# Mutating a minibinder against the helical surface of FliJ

The site on FliJ, a flagellar export protein from Thiomicrospira, posed a problem of mixed chemistry. Its helices presented aromatic and aliphatic side chains among glutamines and charged groups, so a binder had to cover nonpolar surface while accommodating its polar neighbours. All structures and outcomes here came from computational prediction, not measurement, and real binding may differ.

Target sequence: MSRSKRMQVIADLAEEEMATAHATLKEVTNQRDYVQVQMNDLKQYLNEYVIKLTTSGQQFMPIQLQTTQAFIEKLKTAIENQQEQLDSLEDIVKMAHEQWTEKRVRFNALQKVCQKLQRDERVALDRAEQRLMDDLAAQKFLK

Starting binder: MRYRRLRRRLRRRYRRLRRKIRAAARAGDPVLLAFYIYQLALTELYLDALDFMEAADRPDGWGEPDPFPERPGRFIERMVDREEAA

Predicted complex (target, then binder):
Amino acid sequence: MSRSKRMQVIADLAEEEMATAHATLKEVTNQRDYVQVQMNDLKQYLNEYVIKLTTSGQQFMPIQLQTTQAFIEKLKTAIENQQEQLDSLEDIVKMAHEQWTEKRVRFNALQKVCQKLQRDERVALDRAEQRLMDDLAAQKFLK
Amino acid sequence: MRYRRLRRRLRRRYRRLRRKIRAAARAGDPVLLAFYIYQLALTELYLDALDFMEAADRPDGWGEPDPFPERPGRFIERMVDREEAA
């Protein structure tokens, strides 16, 4: 096995690691984006409830008011939990991006080495072929 | 029970998330594990909210139509629908 082929095996493994890191980054980014949409929806719904309570709350029966206030508290709790989840996902996205970047740089460097080795081997092969053709031509001339 | 269908969907989601948490833990995938644990906690909050709202909607407790533009159960259902479409 030539040096370039041995290095290509190593580069192929690095490419697989890069692809895995990229898939992880894509997945956590999707999760972060989903949580952000949920957060925005929860906040919007809470605001609608608060506005309704402040503008029409005097018209509510006591049980309607109690039920509305209890649901508002449930929404506030959900928003707080989602904010914590979003904060954690943002950190995880940053780490996944850093990991993918490291794998990408490593793969690119290994691929450049493989390309150089392949070129060097091609040049060496071409020189050997030219020497053989020169030798064969010299033998033919002496006969 | 006004929210019977939605409660059944949330309970099904709860069971599914528990399975995914076990799978992520076995695979040693801390990112998916954290994500599924938070989604489970959110599902529990929705179930708690439905229990509270169902008690308030009982005929002896609340006889008039909900004055809000979107009922809590409809909002939670929309959130679950969006999650299932993603």
């Amino acid at each position: 096995m030539s040096r370039s082929k041995r290095m290509q095996v190593i580069a192929d493994l690095a490419e697989e690691e890069m692809a895995t890191a990229h898939a992880t980054l894509k997945e956590v980014t999707n999760q972060r984006d989903y949580v952000q949409v949920q957060m925005n929806d929860l906040k919007q719904y809470l605001n609608e409830y608060v506005i309704k309570l402040t503008t029409s709350g005097q018209q509510f029966m006591p049980i309607q008011l109690q039920t509305t206030q209890a649901f508002i508290e449930k929404l506030k709790t959900a928003i707080e939990n989602q904010q914590e989840q979003l904060d954690s996902l943002e950190d995880i996205v940053k780490m996944a991006h850093e990991q993918w970047t490291e794998k990408r740089v490593r793969f690119n460097a290994l691929q450049k080495v493989c390309q150089k080795l392949q070129r060097d081997e091609r040049v060496a092969l071409d020189r050997a072929e030219q020497r053989l053709m020169d030798d064969l031509a010299a033998q033919k001339f002496l006969k | 029970m006004r929210y019977r269908r939605l409660r059944r969907r949330l309970r099904r989601r709860y069971r599914r998330l528990r399975r995914k948490i076990r799978a992520a833990a076995r695979a040693g995938d801390p990112v998916l594990l954290a994500f599924y644990i938070y989604q489970l906690a959110l599902t529990e909050l929705y179930l708690d909210a439905l229990d509270f709202m169902e008690a308030a909607d009982r005929p002896d407790g609340w006889g008039e139509p909900d004055p809000f533009p979107e009922r809590p159960g409809r909002f939670i259902e929309r959130m679950v629908d969006r999650e299932e479409a993603a």

The binder engaged FliJ through its second and third helices and the loop between them. Each step was applied to the incumbent, the best design so far, and compared with it.

## Step 1: F35K, F52L, A56L

With F35K, F52L and A56L in helix 2, predicted affinity decreased. Binder Phe35 had lain against target Gln31, Tyr34 and Val35, Phe52 against target Thr67 and Ala70, and Ala56 against target Thr67. No reliable pose emerged; losing aromatic surface was a plausible cause.

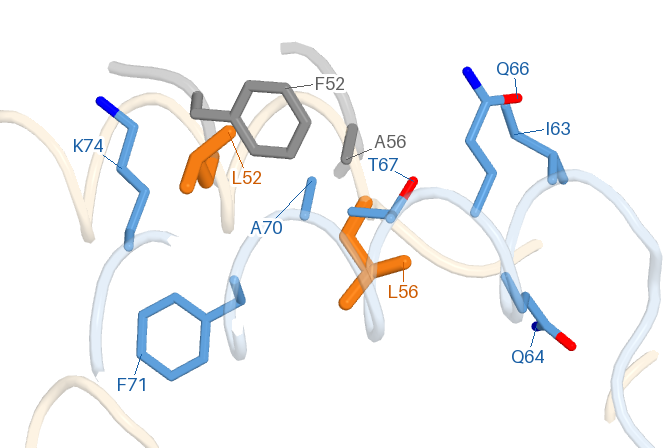
F52L and A56L near target Thr67, Ala70 and Phe71, with old side chains gray, new ones orange and target residues blue. These views use one predicted model apiece and draw its polar contacts as dashes; the text counts only contacts that most of the models share.

## Step 2: L32A, F75S, R82F

L32A, F75S and R82F were jointly predicted to be deleterious, and the placement became uncertain. Binder Leu32 had been peripheral, but in helix 3, Phe75 had covered target Asp41, Leu42 and Tyr45, and Arg82 had paired with that aspartate. Serine lacked the bulk for the first role, and phenylalanine the charge for the second.

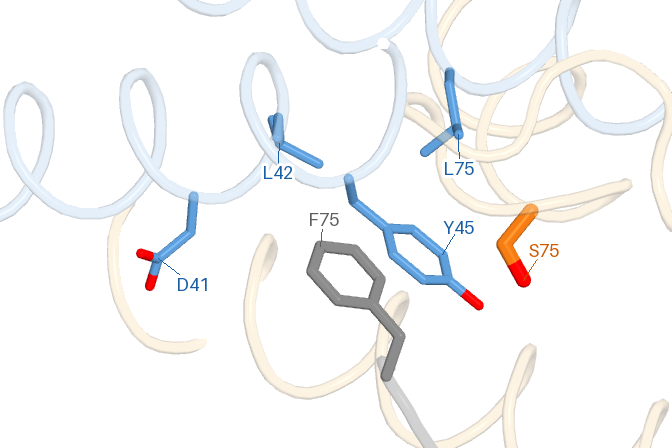
F75S, overlaid on the earlier pose, with target Asp41, Leu42 and Tyr45.

## Step 3: E83K, A86R

The modelled interaction got weaker with E83K and A86R at the C-terminus. Binder Glu83 had hydrogen-bonded to target Tyr34, while Ala86 had no stable partner. Lysine could not accept a hydrogen bond, although without a dependable pose this explanation remained tentative.

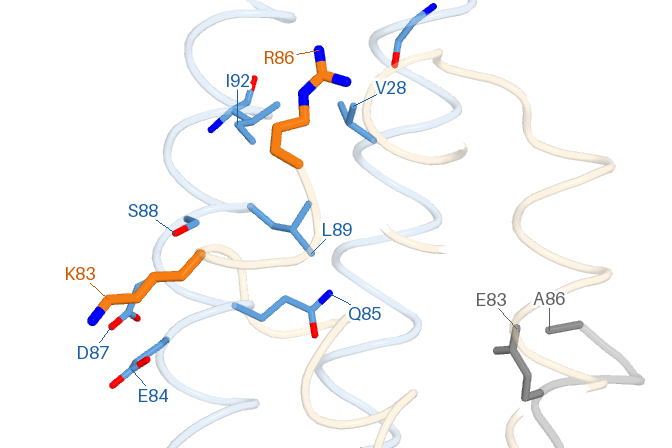
E83K and A86R, overlaid on the earlier pose, with target Val28, Gln85 and Ser88.

## Step 4: L32R, E64R, F68I

L32R, E64R and F68I were predicted to be roughly neutral, so the starting design remained the incumbent. Binder Arg32 formed a salt bridge with target Glu27, and Arg64 found no partner. In the loop, Phe68 had contacted target Tyr49, Lys52, Phe60 and Thr68, whereas isoleucine only grazed target Glu48. Gains and losses may have cancelled.

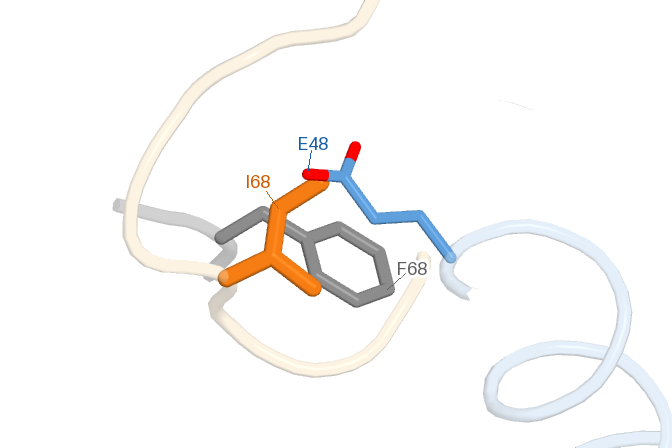
F68I beside target Glu48, with the old binder overlaid on the new pose.

## Step 5: F35Y, Y38N

F35Y and Y38N in helix 2 greatly increased predicted affinity and were carried forward. Binder Tyr35 kept a ring against target Gln31 and Val35. Asn38, like the tyrosine before it, touched target Gln85, but added a hydrogen bond to target Gln82. A compact amide probably suited this glutamine-rich patch, though neither mutation was tested alone. Binder Asp48 also gained a salt bridge with target Lys74.

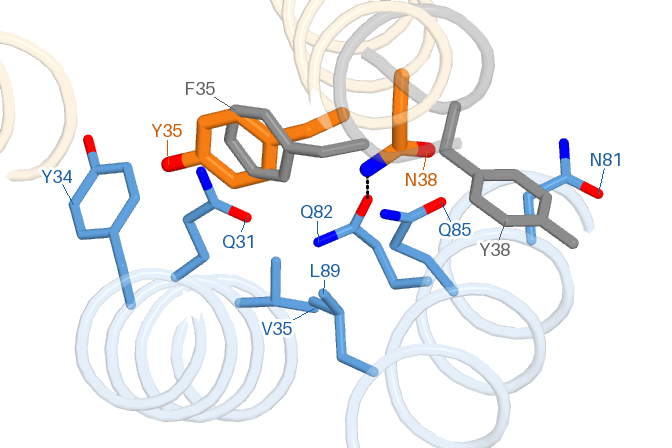
F35Y and Y38N among target Gln31, Val35, Gln82 and Gln85.

## Step 6: L45F, P59A, E64V

The variant with L45F, P59A and E64V was predicted to bind more tightly and became the incumbent. In helix 2, binder Leu45 had rested on target Lys74; phenylalanine also reached target Phe71, Leu75 and Ala78. Better filling of this nonpolar patch was the likeliest explanation, since binder Ala59 and Val64 made no lasting contact.

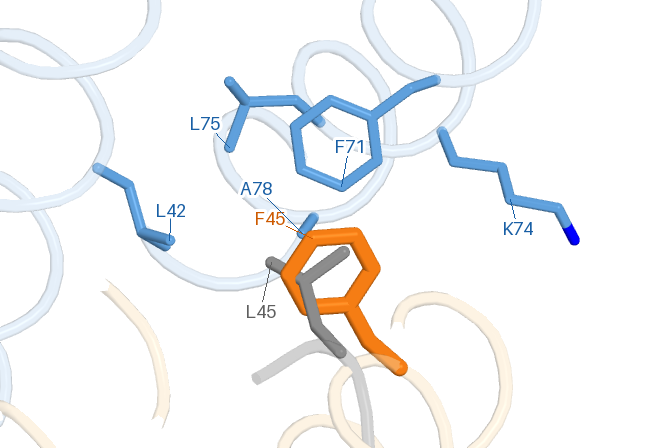
L45F with target Phe71, Lys74, Leu75 and Ala78.

## Step 7: F52Q, P69A

Predicted affinity fell sharply with F52Q and P69A, and no pose could be trusted. Binder Phe52 had covered target Thr67, Ala70 and Phe71, and Pro69 in the loop had met target Glu48 and Lys52. Lost nonpolar packing or a looser loop could have been responsible.

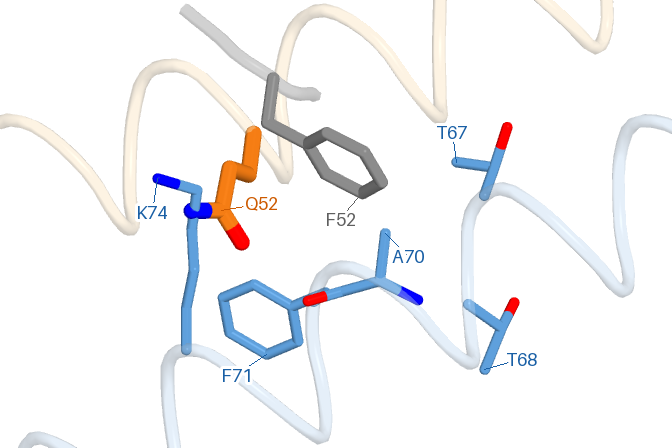
F52Q, overlaid on the earlier pose, with target Thr67, Ala70 and Phe71.

## Step 8: Y35R, F45Q, F52P

Y35R, F45Q and F52P had a strongly negative predicted effect. They stripped helix 2 of the rings facing target Val35, Leu75 and Phe71, and proline may also have distorted the helix. The complex was too uncertain to apportion the loss.

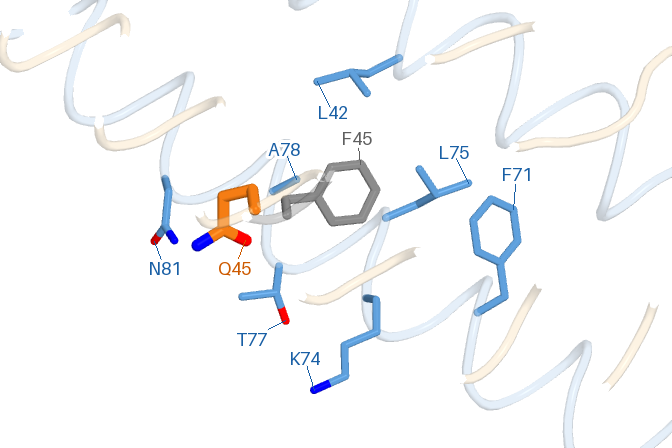
F45Q with target Phe71, Leu75 and Ala78.

## Step 9: Y35D, L42E, F75M

With Y35D, L42E and F75M, the modelled interaction became much weaker and lacked a credible pose. Binder Tyr35 and Leu42 had lain against target Val35 and Gln38, respectively, where carboxylates would probably be costly to bury. Methionine also replaced the binder ring beside target Tyr45.

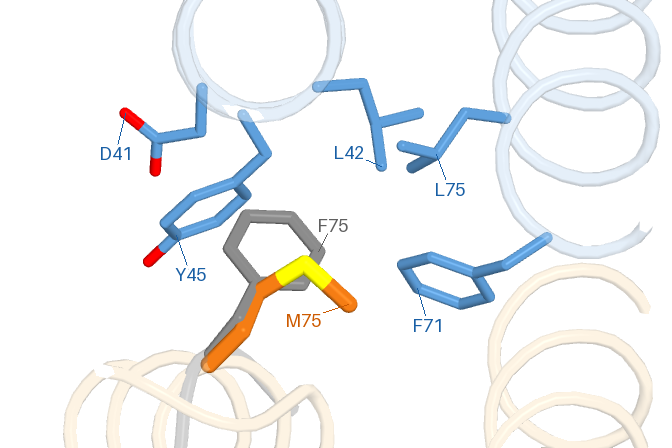
F75M with target Asp41, Leu42 and Tyr45.

## Step 10: L32Y, Q39E, M79I

L32Y, Q39E and M79I were predicted to be highly deleterious. Binder Tyr32 gained a hydrogen bond to target Glu27, and Glu39 preserved the glutamine's contacts with target Tyr34 and Gln38. Binder Ile79 kept target Asp41 but lost Gln38, and some loop contacts disappeared. These modest changes did not readily explain so large a decline.

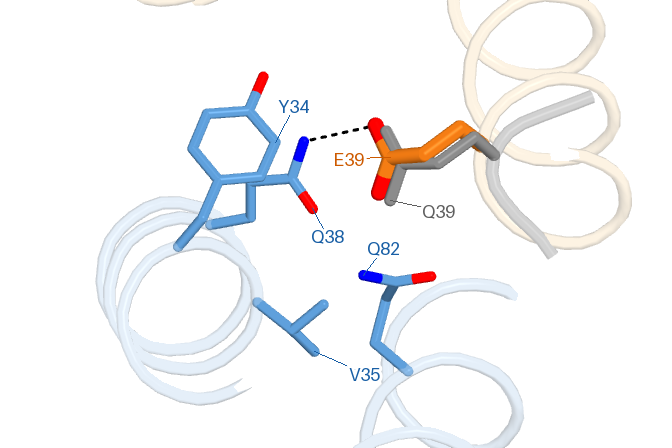
Q39E with target Tyr34 and Gln38.

## Step 11: Y35R, E70K

The design carrying Y35R and E70K was predicted to bind far more weakly. Binder Arg35 paired with target Glu27 but left Val35. In the loop, Lys70 turned a like-charge approach to target Glu48 into a salt bridge, but lacked the glutamate's packing and backbone hydrogen bond with target Tyr45. Charge pairing apparently could not compensate.

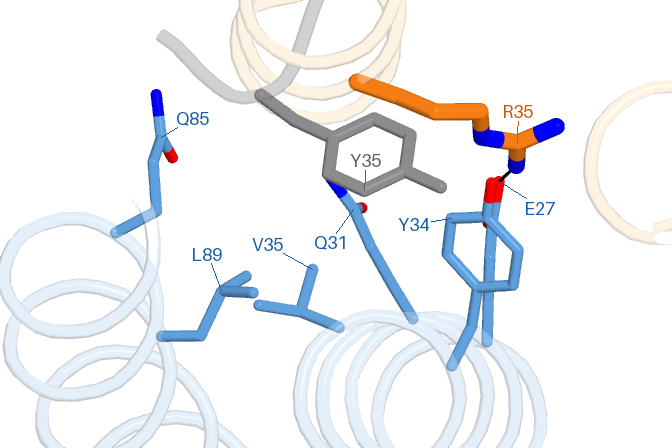
Y35R with target Glu27, Gln31 and Val35.

## Step 12: A49R, F52M, R82N

A49R, F52M and R82N lowered predicted affinity markedly. The binder adopted a different pose: Arg49 paired with target Glu27, Met52 brushed target Thr24, and Asn82 lacked the arginine's salt bridge to target Asp41. Arginine may have been too large where alanine had fitted against target Phe71.

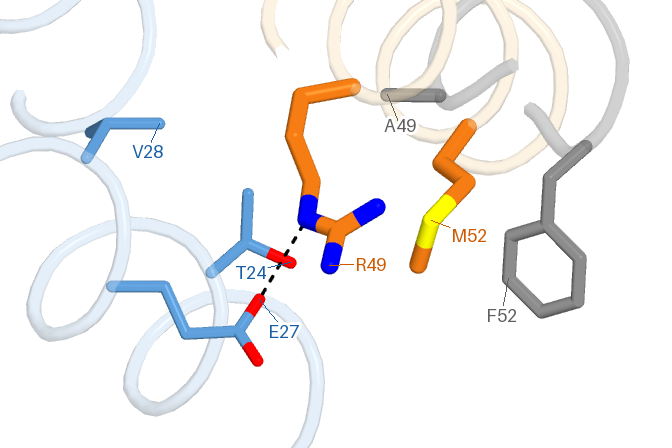
F52M and A49R near target Thr24, Glu27 and Val28, with the old binder overlaid on the new pose.

## Step 13: Y35H, A56I, E83Q

The predicted effect of Y35H, A56I and E83Q was negative. Binder His35 traded target Val35 for Tyr34, Ile56 had only marginal contact where alanine had met target Thr67, and Gln83 lost the glutamate's hydrogen bond to target Gln38. Each could have contributed.

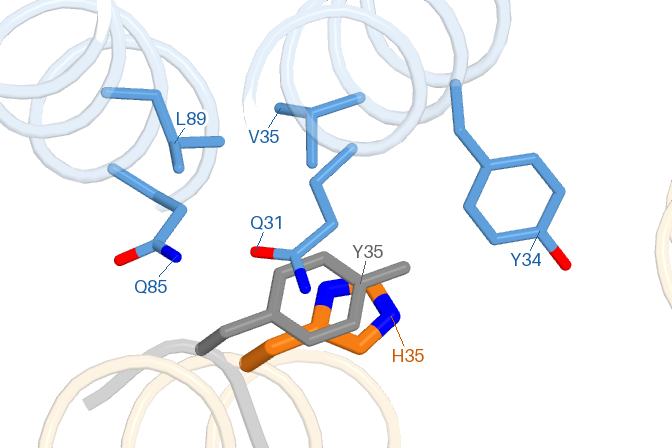
Y35H with target Gln31, Tyr34 and Val35.

## Step 14: F68M, E83Y

F68M and E83Y left predicted affinity essentially unchanged and were not kept. Of the phenylalanine's partners, binder Met68 retained only target Tyr49, while Tyr83 skimmed target Tyr34 and lost the hydrogen bond to Gln38. Those contacts thus seemed dispensable here.

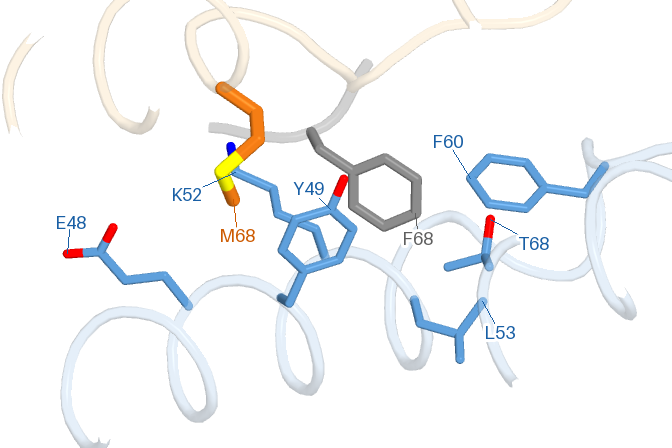
F68M with target Tyr49, Lys52 and Phe60.

## Step 15: L32K, P72L

L32K and P72L were predicted to be about neutral, and the incumbent stayed. Binder Lys32 paired with target Glu27, as arginine had, again without net benefit. At the start of helix 3, Leu72 kept proline's contacts with target Tyr45 and Phe71 but lost Tyr49.

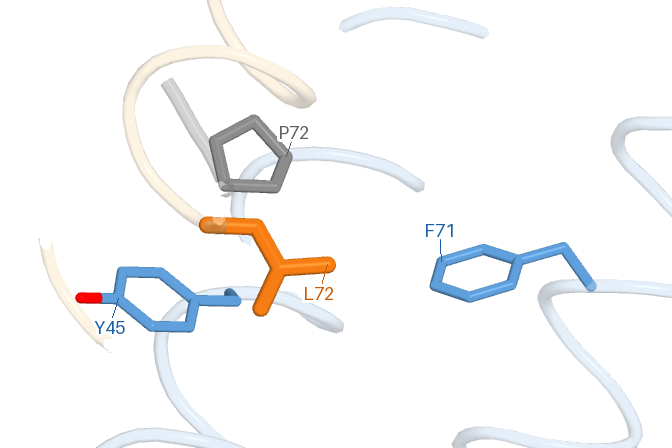
P72L beside target Tyr45 and Phe71, with the old binder overlaid on the new pose.

## Step 16: A56Q, F68L

The modelled interaction weakened greatly with A56Q and F68L. The pose shifted, taking binder position 56 from target Thr67 to Thr20 and Lys103, and position 68 from around target Tyr49 to Glu27. Since isoleucine and methionine had been tolerated at 68, the glutamine was a plausible but unproven cause.

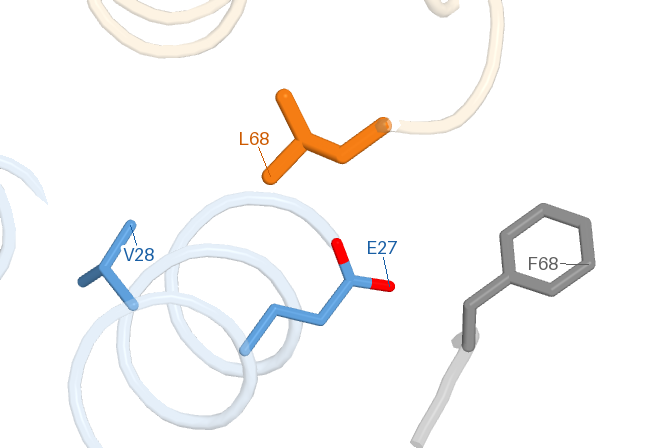
F68L beside target Glu27 and Val28, with the old binder overlaid on the new pose.

## Step 17: A34S, M53G, P65Q

A34S, M53G and P65Q were predicted to be beneficial and were retained. In helix 2, binder Ala34 had scarcely reached target Gln85; serine's hydroxyl hydrogen-bonded to it. Binder Gly53 and Gln65 made no steady contact but may have acted indirectly, as Phe45 now reached target Leu42 and Phe52 reached target Tyr49.

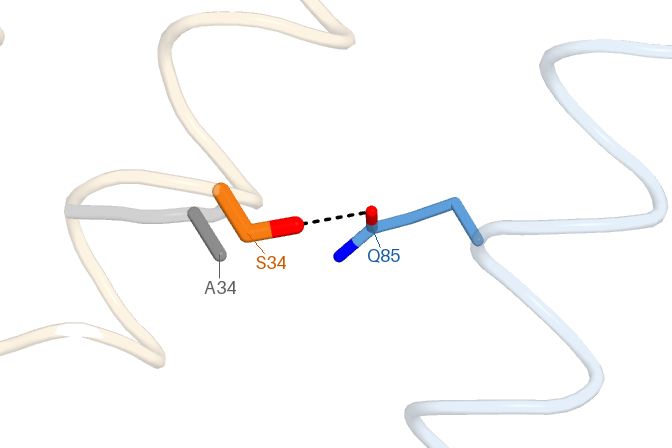
A34S with target Gln85.

## What the predictions favored

The best design combined steps 5, 6 and 17. It had a confidently modelled interface and was predicted to bind far more tightly than the start.

Final binder: MRYRRLRRRLRRRYRRLRRKIRAAARAGDPVLLSYYINQLALTEFYLDALDFGEAADRADGWGVQDPFPERPGRFIERMVDREEAA

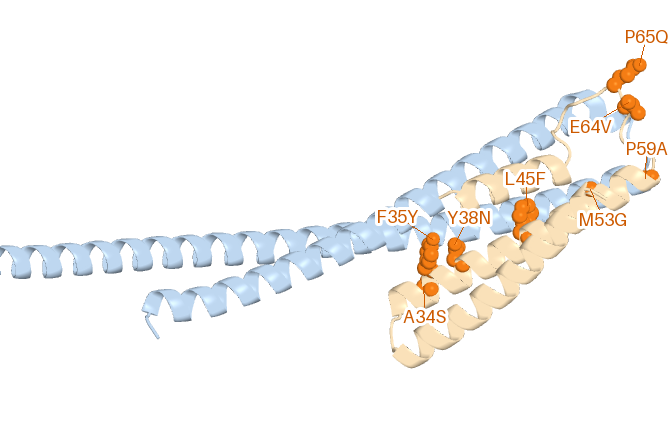
The final complex, with target pale blue, binder pale orange and side chains that differ from the start as orange spheres.

The predictions favored aromatic side chains on the nonpolar patches: binder Phe45 and Phe52 around target Phe71, Phe75 against target Leu42 and Tyr45, and Tyr35 against target Val35. Small polar groups, binder Ser34 and Asn38, suited target Gln85 and Gln82. Binder Asp48 and Arg82 complemented target Lys74 and Asp41, and alanine was retained at binder positions 49 and 56.

Because mutations came in groups, these preferences remained inferences. The predictions disfavored variants that put charge at binder position 35, removed the ring at 45, 52 or 75, or enlarged 49 or 56. New salt bridges to target Glu27 never accompanied a predicted gain and appeared a poor substitute for close packing.